The target is a universal stress protein from Nitrospirota, or possibly one domain of it. The site lies around its C-terminal strand, together with the neighbouring helices and loops, and contains both hydrophobic and basic side chains.

Target sequence: MRRDYRRVMVVINGSMDVLKHGAKMAKEDNCRVTALKVLPEYEGDLSLVGVSNIEEALNSGREKVEQEIRDFAKHENVSIRTRIEYGDITEKIIEAVEDEETDLVIMGVKKQSIIDKILGDRTLDKVFSLVPCPLMVVRV

The starting binder is a nanobody (VHH) of 114 residues: QVQLVESGGGLVQAGGSLRLSCAASGSFRLIYDMGWYRQAPGKQRELVAAIDPYDDITYADSVKGRFTLSRDNAKNTVYLQMNSLKPEDTAVYYCNVNLAGDYWGQGTQVTVSS

Folding the sequences together gives this model.
């Protein structure tokens, strides 16, 4: 039943605007909301591209995302848990859904982006095929 | 891809009722915007009713109070209950799903005789 969701995961893939849907559910349905962001892993030798402190660069990226989510949650006066992962977005969504016992996943799709239309459906299709809970698709 | 199967159209006298159905292919676990549009001869396609993932419904002013949209998530189907039909409601009715693109059904004819 849609209105009985208790553990909602909002997947941030590009736009932070998807968080507004998590905030809506936290306010209206008294559910636990986790924001999931999956960042790319570095592969290969980063010294060849001029990165001199890999740990500091990775930590800075994570901290920026965490701060953006905290700022959004504070602005909306809601509690949002933050989960940051590194690696393949599909794999990490599936793992996070299992770990958190998520009963609803929210993912955003962009309107009117030709590139997003070509590429974005593959992630949605994979997540839909592999997660055991409902998938809510929202426009961002 | 999403495939849409519309049904329930037909011929009815003014004041009558019809119920349109639109079943979307795939599992009931996928939740998205769905709606009904209509196009009368010589006119542009217009919104009739739409339901968002939160079950919030929007109606065109011309149908408010006469038409009721509902969704059965277990069947991944939306229904449009059309009561107090008028000749002006005569049109081809299209089901719409808005995901990473617009998906449309083939249309079902509704004809309201005076």
């Amino acid at each position: 039943m849609r209105r009985d969701y208790r553990r909602v995961m909002v997947v941030i893939n590009g736009s932070m605007d998807v968080l507004k849907h998590g905030a809506k559910m936290a306010k209206e349905d008294n559910c636990r909301v986790t924001a999931l962001k999956v960042l790319p892993e570095y592969e290969g030798d980063l010294s060849l591209v001029g990165v001199s402190n890999i740990e500091e660069a990775l930590n800075s990226g994570r901290e920026k995302v965490e701060q953006e989510i905290r700022d959004f949650a504070k602005h909306e006066n809601v509690s949002i848990r933050t989960r940051i992962e590194y690696g393949d977005i599909t794999e990490k969504i599936i793992e996070a859904v299992e770990d958190e016992e998520t009963d609803l996943v929210i993912m955003g799709v962009k309107k009117q982006s030709i590139i997003d239309k070509i590429l974005g459906d593959r992630t949605l299709d994979k997540v839909f095929s592999l997660v055991p809970c409902p998938l809510m698709v929202v426009r961002v | 891809q999403v495939q849409l199967v519309e049904s329930g159209g037909g011929l009815v006298q003014a004041g009558g009722s019809l119920r349109l159905s639109c079943a979307a292919s795939g599992s009931f676990r996928l939740i998205y915007d769905m709606g009904w549009y209509r196009q009368a001869p010589g006119k542009q396609r217009e919104l009739v009713a739409a339901i968002d993932p939160y079950d919030d419904i929007t109606y065109a002013d011309s149908v408010k109070g006469r038409f009721t949209l509902s969704r059965d998530n277990a069947k991944n189907t939306v229904y449009l209950q059309m009561n107090s039909l008028k000749p002006e409601d005569t049109a081809v009715y299209y089901c719409n799903v808005n995901l990473a693109g617009d998906y449309w059904g083939q249309g079902t004819q509704v004809t309201v005789s005076s």

Nothing is measured in the laboratory: both the structures and the effect of each change are computed. Residues are numbered sequentially along each chain, not by an antibody scheme. Each mutant is made from, and compared with, the current lead. At first this is the starting design, which cannot be placed on the target with confidence.

If Leu30 is changed to Lys in CDR1 and Leu99 to Ile in CDR3, binding is predicted to be poorer. One change puts a positive charge in place of a hydrophobic side chain, and the other moves a branch closer to the backbone. Neither design has a reliable pose, so contacts cannot explain the result.

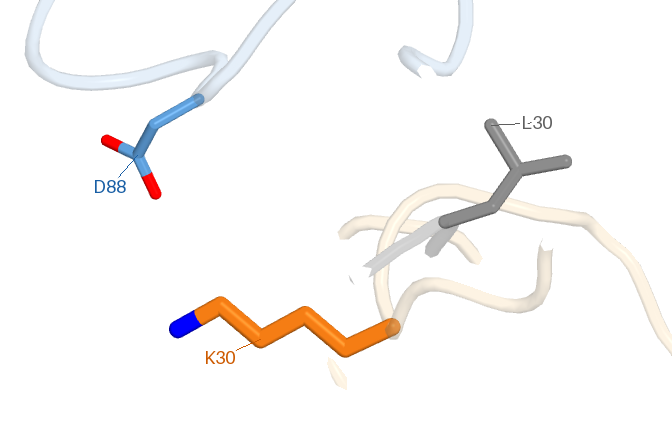
Leu30 to Lys with target Asp88, showing the old side chain in gray, the new one in orange and the target residue in blue. Dashes in these pictures mark polar contacts in a single prediction; only those that persist from model to model count as bonds in the text.

The mutant with Ile31 to Arg and Tyr32 to Asn, both in CDR1, is expected to lose affinity. Adjacent aliphatic and aromatic side chains give way to strongly polar ones. The loop may need its nonpolar surface, although the binder's position remains uncertain.

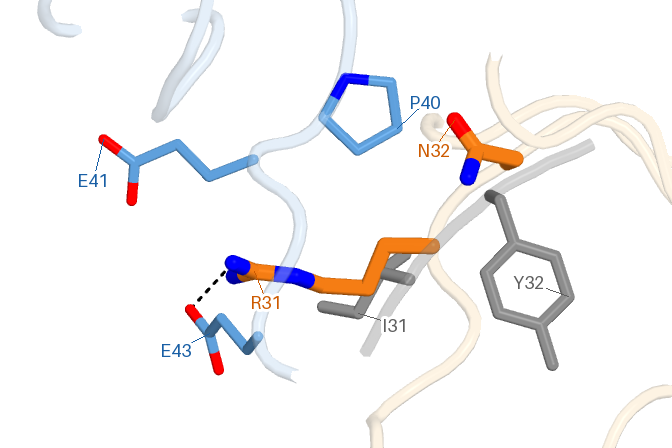
Ile31 to Arg and Tyr32 to Asn, with target Pro40, Glu41 and Glu43.

Set against the current lead, the mutant with Ser27 to Leu and Ile31 to Trp is predicted to bind more weakly. Both changes add hydrophobic bulk to CDR1, yet no dependable contacts emerge.

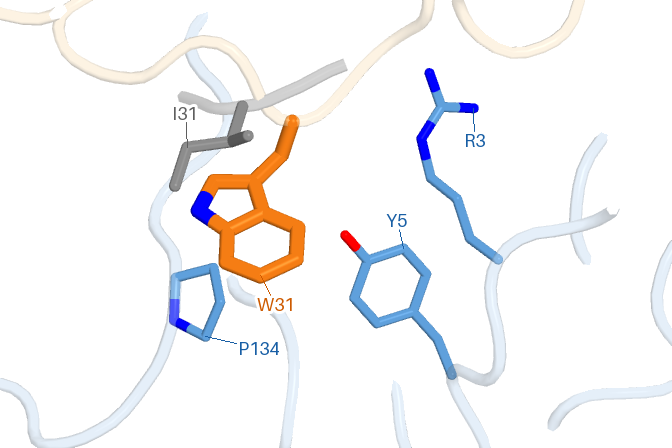
Ile31 to Trp, with target Arg3, Tyr5 and Pro134.

After Arg29 to Phe in CDR1 and Tyr54 to Phe in CDR2, the computed affinity is lower. The binder gives up a charged hydrogen-bond donor at one position and a hydroxyl at the other. The pose is unresolved, and the loss cannot be assigned to either change.

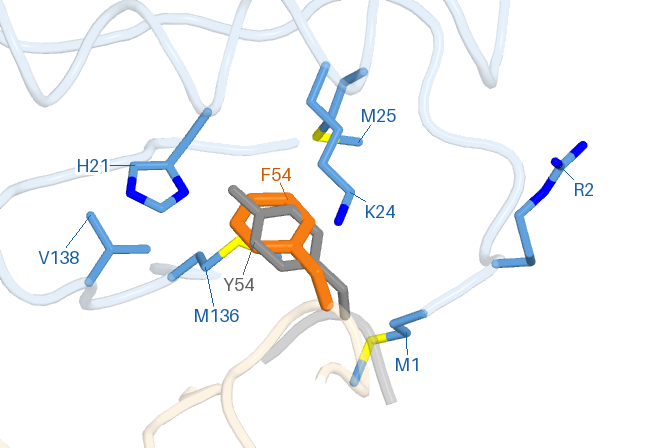
Tyr54 to Phe, with target His21, Lys24, Met25, Met136 and Val138.

The mutant with Ser27 to Glu and Ile31 to Trp is modelled as a compromised binder. CDR1 gains a negative charge and a large ring, again without a settled pose. Trp31 has now fared poorly beside two different partners, which suggests, without isolating it, that the indole is a poor substitute for Ile.

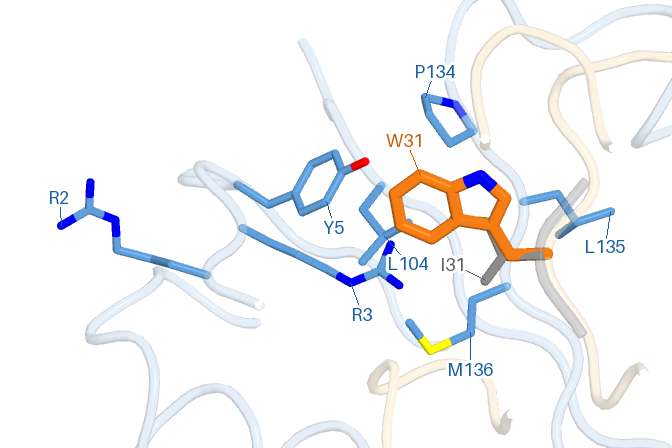
Ile31 to Trp, with target Tyr5, Leu104, Pro134, Leu135 and Met136.

If Leu30 is changed to Tyr in CDR1 and Pro53 to Asp in CDR2, binding is expected to weaken. Replacing proline frees the backbone and here adds a charge, while tyrosine enlarges position 30. No trustworthy contacts show which matters.

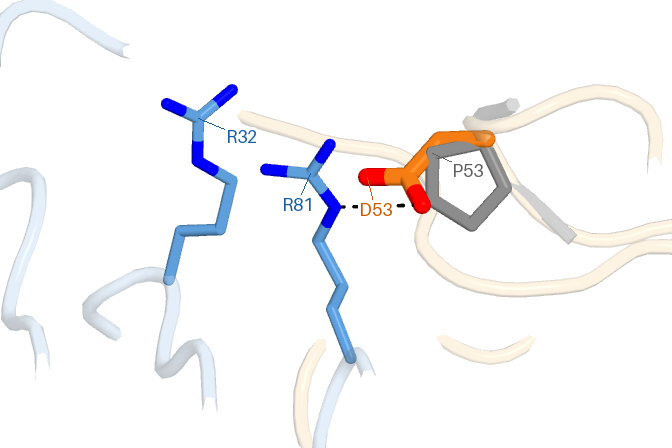
Pro53 to Asp, with target Arg32 and Arg81.

The mutant with Asp33 to Ile in CDR1 and Asp52 to Asn in CDR2 is predicted to lose affinity. Both changes remove negative charge, which could be costly near basic target residues, but this is conjecture while the binding mode is undefined.

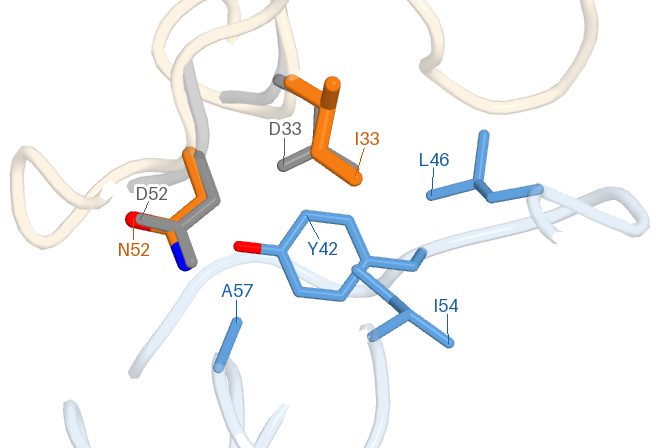
Asp33 to Ile and Asp52 to Asn, with target Tyr42, Leu46, Ile54 and Ala57.

Compared with the current lead, the mutant with Asn98 to Thr and Ala100 to Leu is predicted to bind about equally well. In CDR3, position 98 stays small and polar while position 100 grows. The pair does not settle the pose and is not carried forward.

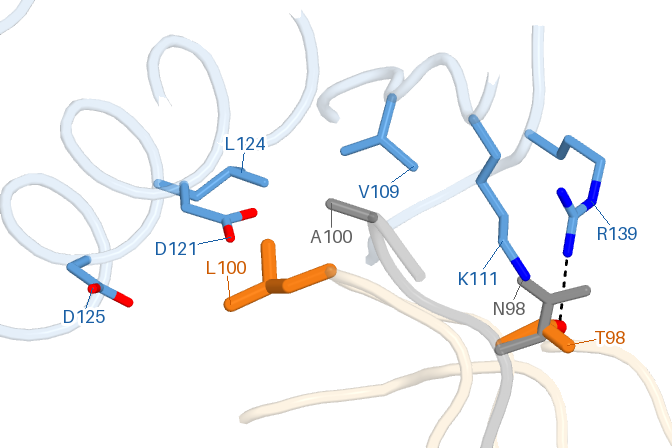
Asn98 to Thr and Ala100 to Leu, with target Val109, Lys111, Leu124 and Arg139.

After Arg29 to Ser in CDR1 and Tyr103 to Ile in CDR3, the modelled affinity falls. A long cationic side chain and an aromatic ring are lost together, with no reliable interface to interpret. The starting design remains the current lead.

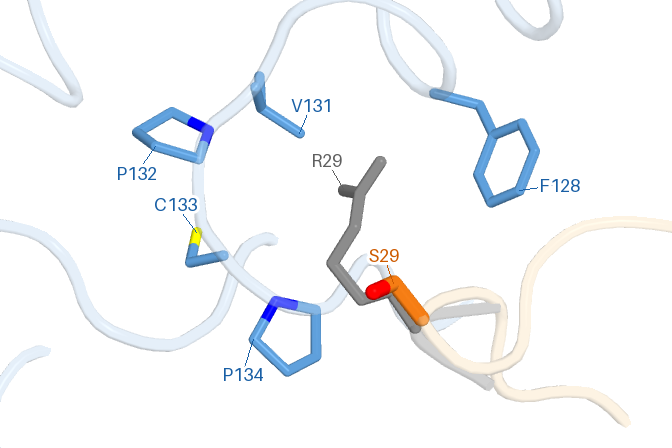
Arg29 to Ser, with target Phe128, Val131, Pro132, Cys133 and Pro134.

The mutant with Asn98 to Phe and Gly101 to Ser, both in CDR3, is modelled as an improved binder and becomes the current lead. A defined pose now appears. Binder Phe98 rests against target Val109, Lys111 and Arg139, and binder Ser101 against target Lys117. A phenyl ring can cover a valine and the aliphatic stems of lysine and arginine, which may explain why this pair helps where the pair containing Thr98 does not. Replacing glycine may also steady the loop, so the credit cannot be divided.

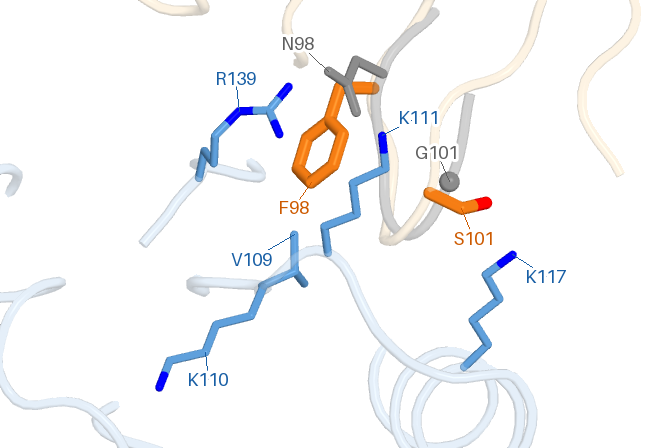
Asn98 to Phe and Gly101 to Ser, with target Val109, Lys110, Lys111, Lys117 and Arg139.

If Phe28 is changed to Asn in CDR1 and Tyr54 to Phe in CDR2, binding is predicted to be far better, and both changes are kept. Binder Tyr54 hydrogen-bonds to target His21 and lies against His21, Lys24, Met25 and Met136. Phe54 gives up that bond, keeps the packing and also reaches target Val138, suggesting that this largely nonpolar patch suits a plain ring. Position 28 has no lasting target contact in either form, but its neighbour Arg29 now meets target Pro132, perhaps through a local adjustment of CDR1.

The same Tyr54 to Phe change appears earlier in a mutant with lower predicted affinity, where Arg29 is removed and CDR3 is unchanged. Its value may therefore depend on context, or Asn28 may supply much of the gain.

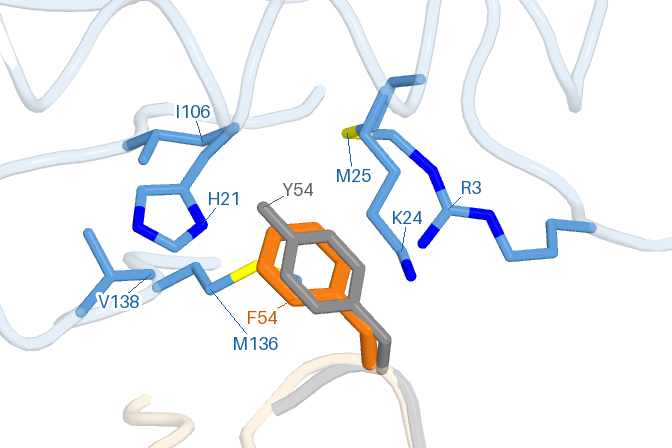
Tyr54 to Phe, with target His21, Lys24, Met25, Ile106, Met136 and Val138.

The mutant with Phe98 to Asn and Ala100 to Phe, both in CDR3, is expected to lose a great deal of affinity. The restored Asn98 still touches target Arg139 but no longer covers Val109. Binder Ala100 only grazes target Val109, Lys110, Lys111, Lys117 and Asp121, and the much larger Phe100 merely brushes target Leu124. Binder Arg29 also loses its contact with target Pro132. A ring at position 100 apparently cannot stand in for one at position 98.

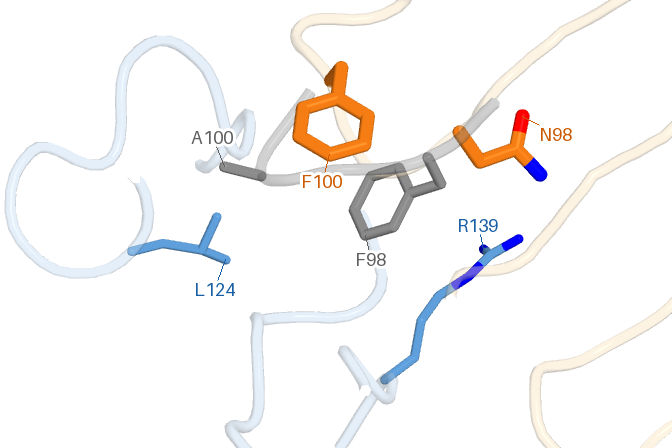
Phe98 to Asn and Ala100 to Phe, with target Leu124 and Arg139.

Relative to the current lead, the mutant with Phe98 to Leu and Asp102 to Pro in CDR3 is predicted to bind more weakly. Leu98 retains the contacts with target Val109 and Arg139. Binder Asp102 lightly touches target Lys111 and Arg139, whereas Pro102 only skims target Ile114. The binder shifts, parting its Arg29 from target Pro132 and its Ser101 from target Lys117. The cause could be the rigidity of proline, the loss of an acid near basic residues, or the missing aromatic face.

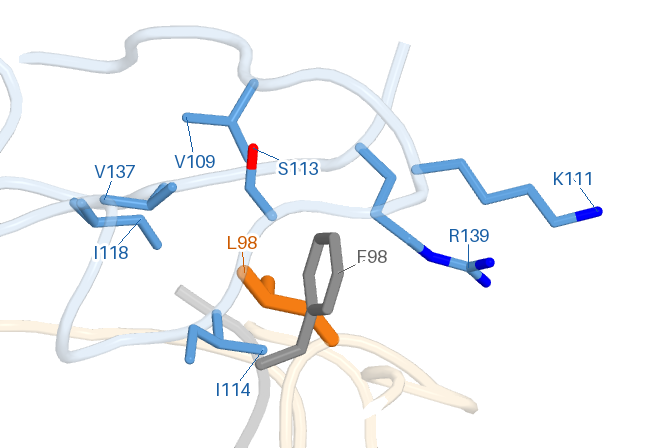
Phe98 to Leu, with target Val109, Lys111, Ile114, Val137 and Arg139.

After Arg29 to Ile in CDR1 and Phe54 to Val in CDR2, the computed affinity is far lower. In the current lead, Arg29 hydrogen-bonds to the backbone of target Phe128, Val131 and Cys133 and lies along Phe128, Pro132, Cys133 and Pro134, while its own backbone pairs with that of target Leu135. Ile29 holds no steady contact, and neither does Val54, which leaves the patch around target Met25 and Met136. The pose moves, also separating binder Ser27 from target Phe128 and binder Ser101 from target Lys117. These short, branched side chains probably lack the reach of the originals, and isoleucine has no side-chain donors, though the two losses cannot be weighed separately.

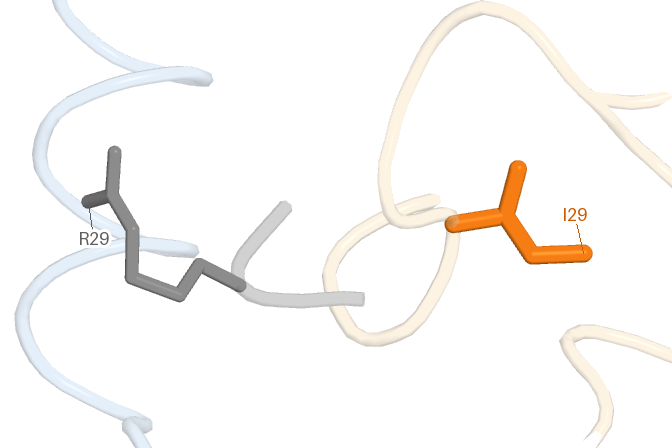
Arg29 to Ile, with no target residue near enough to be drawn.

The mutant with Ala100 to Gly and Ser101 to Gln, both in CDR3, is modelled as a stronger binder and becomes the current lead. In place of the glancing contacts of Ala100, Gly100 forms a main-chain hydrogen bond with the backbone of target Gln112. Gln101 hydrogen-bonds to target Lys117, which Ser101 only leans against, and binder Phe54 gains a contact with target Ile106. Glycine plausibly lets the backbones approach while the longer amide reaches the lysine, but neither change is tested alone.

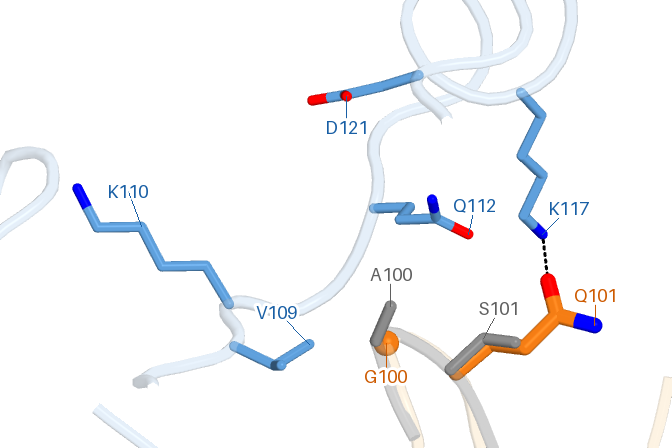
Ala100 to Gly and Ser101 to Gln, with target Val109, Lys110, Gln112, Lys117 and Asp121.

This mutant is the best design overall, with a confidently modelled interface and far better predicted binding than the start. Its net changes are Phe28 to Asn, Tyr54 to Phe, Asn98 to Phe, Ala100 to Gly and Gly101 to Gln.

Final sequence: QVQLVESGGGLVQAGGSLRLSCAASGSNRLIYDMGWYRQAPGKQRELVAAIDPFDDITYADSVKGRFTLSRDNAKNTVYLQMNSLKPEDTAVYYCNVFLGQDYWGQGTQVTVSS

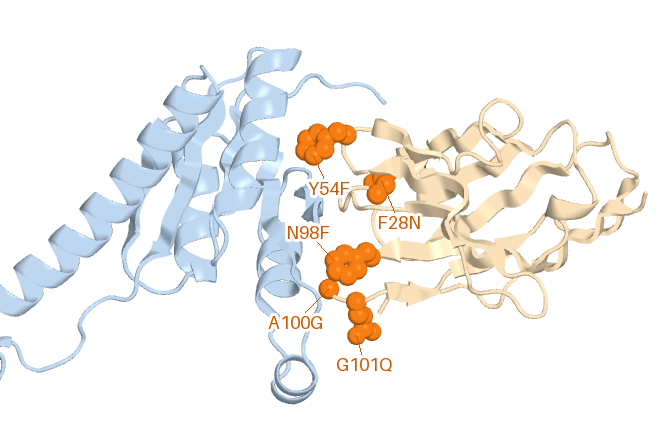
The whole final complex, with the target in pale blue, the binder in pale orange and the side chains that differ from the start as orange spheres.

The predictions favor a binder whose CDR1 pairs with the target's C-terminal strand, through backbone hydrogen bonds from binder Arg29 to target Leu135 and from binder Ile31 to target Leu135 and Val137. Arginine suits position 29, where it can also bond to the target backbone preceding that strand. Medium-sized nonpolar residues line the strand, with binder Leu30 on target Phe128 and Leu135, binder Ile31 and Pro53 on target Met136, and binder Leu99 on target Val137. Phenyl rings are favored at position 54, facing the methionine-rich patch, and at position 98, against target Lys111 and Arg139. Binder Asp33 and Asp56 form salt bridges with target Arg139 and Lys24, respectively, and CDR3 does best with glycine at 100 followed by a long polar side chain at 101.

All changes are made in pairs, so cautions about single positions are inferences. With that limit, the predictions argue against replacing binder Arg29, putting bulky or charged residues at 30 or 31, shrinking the rings at 54 or 98, removing the acid at 33, or placing a large aromatic at 100 or a proline at 102.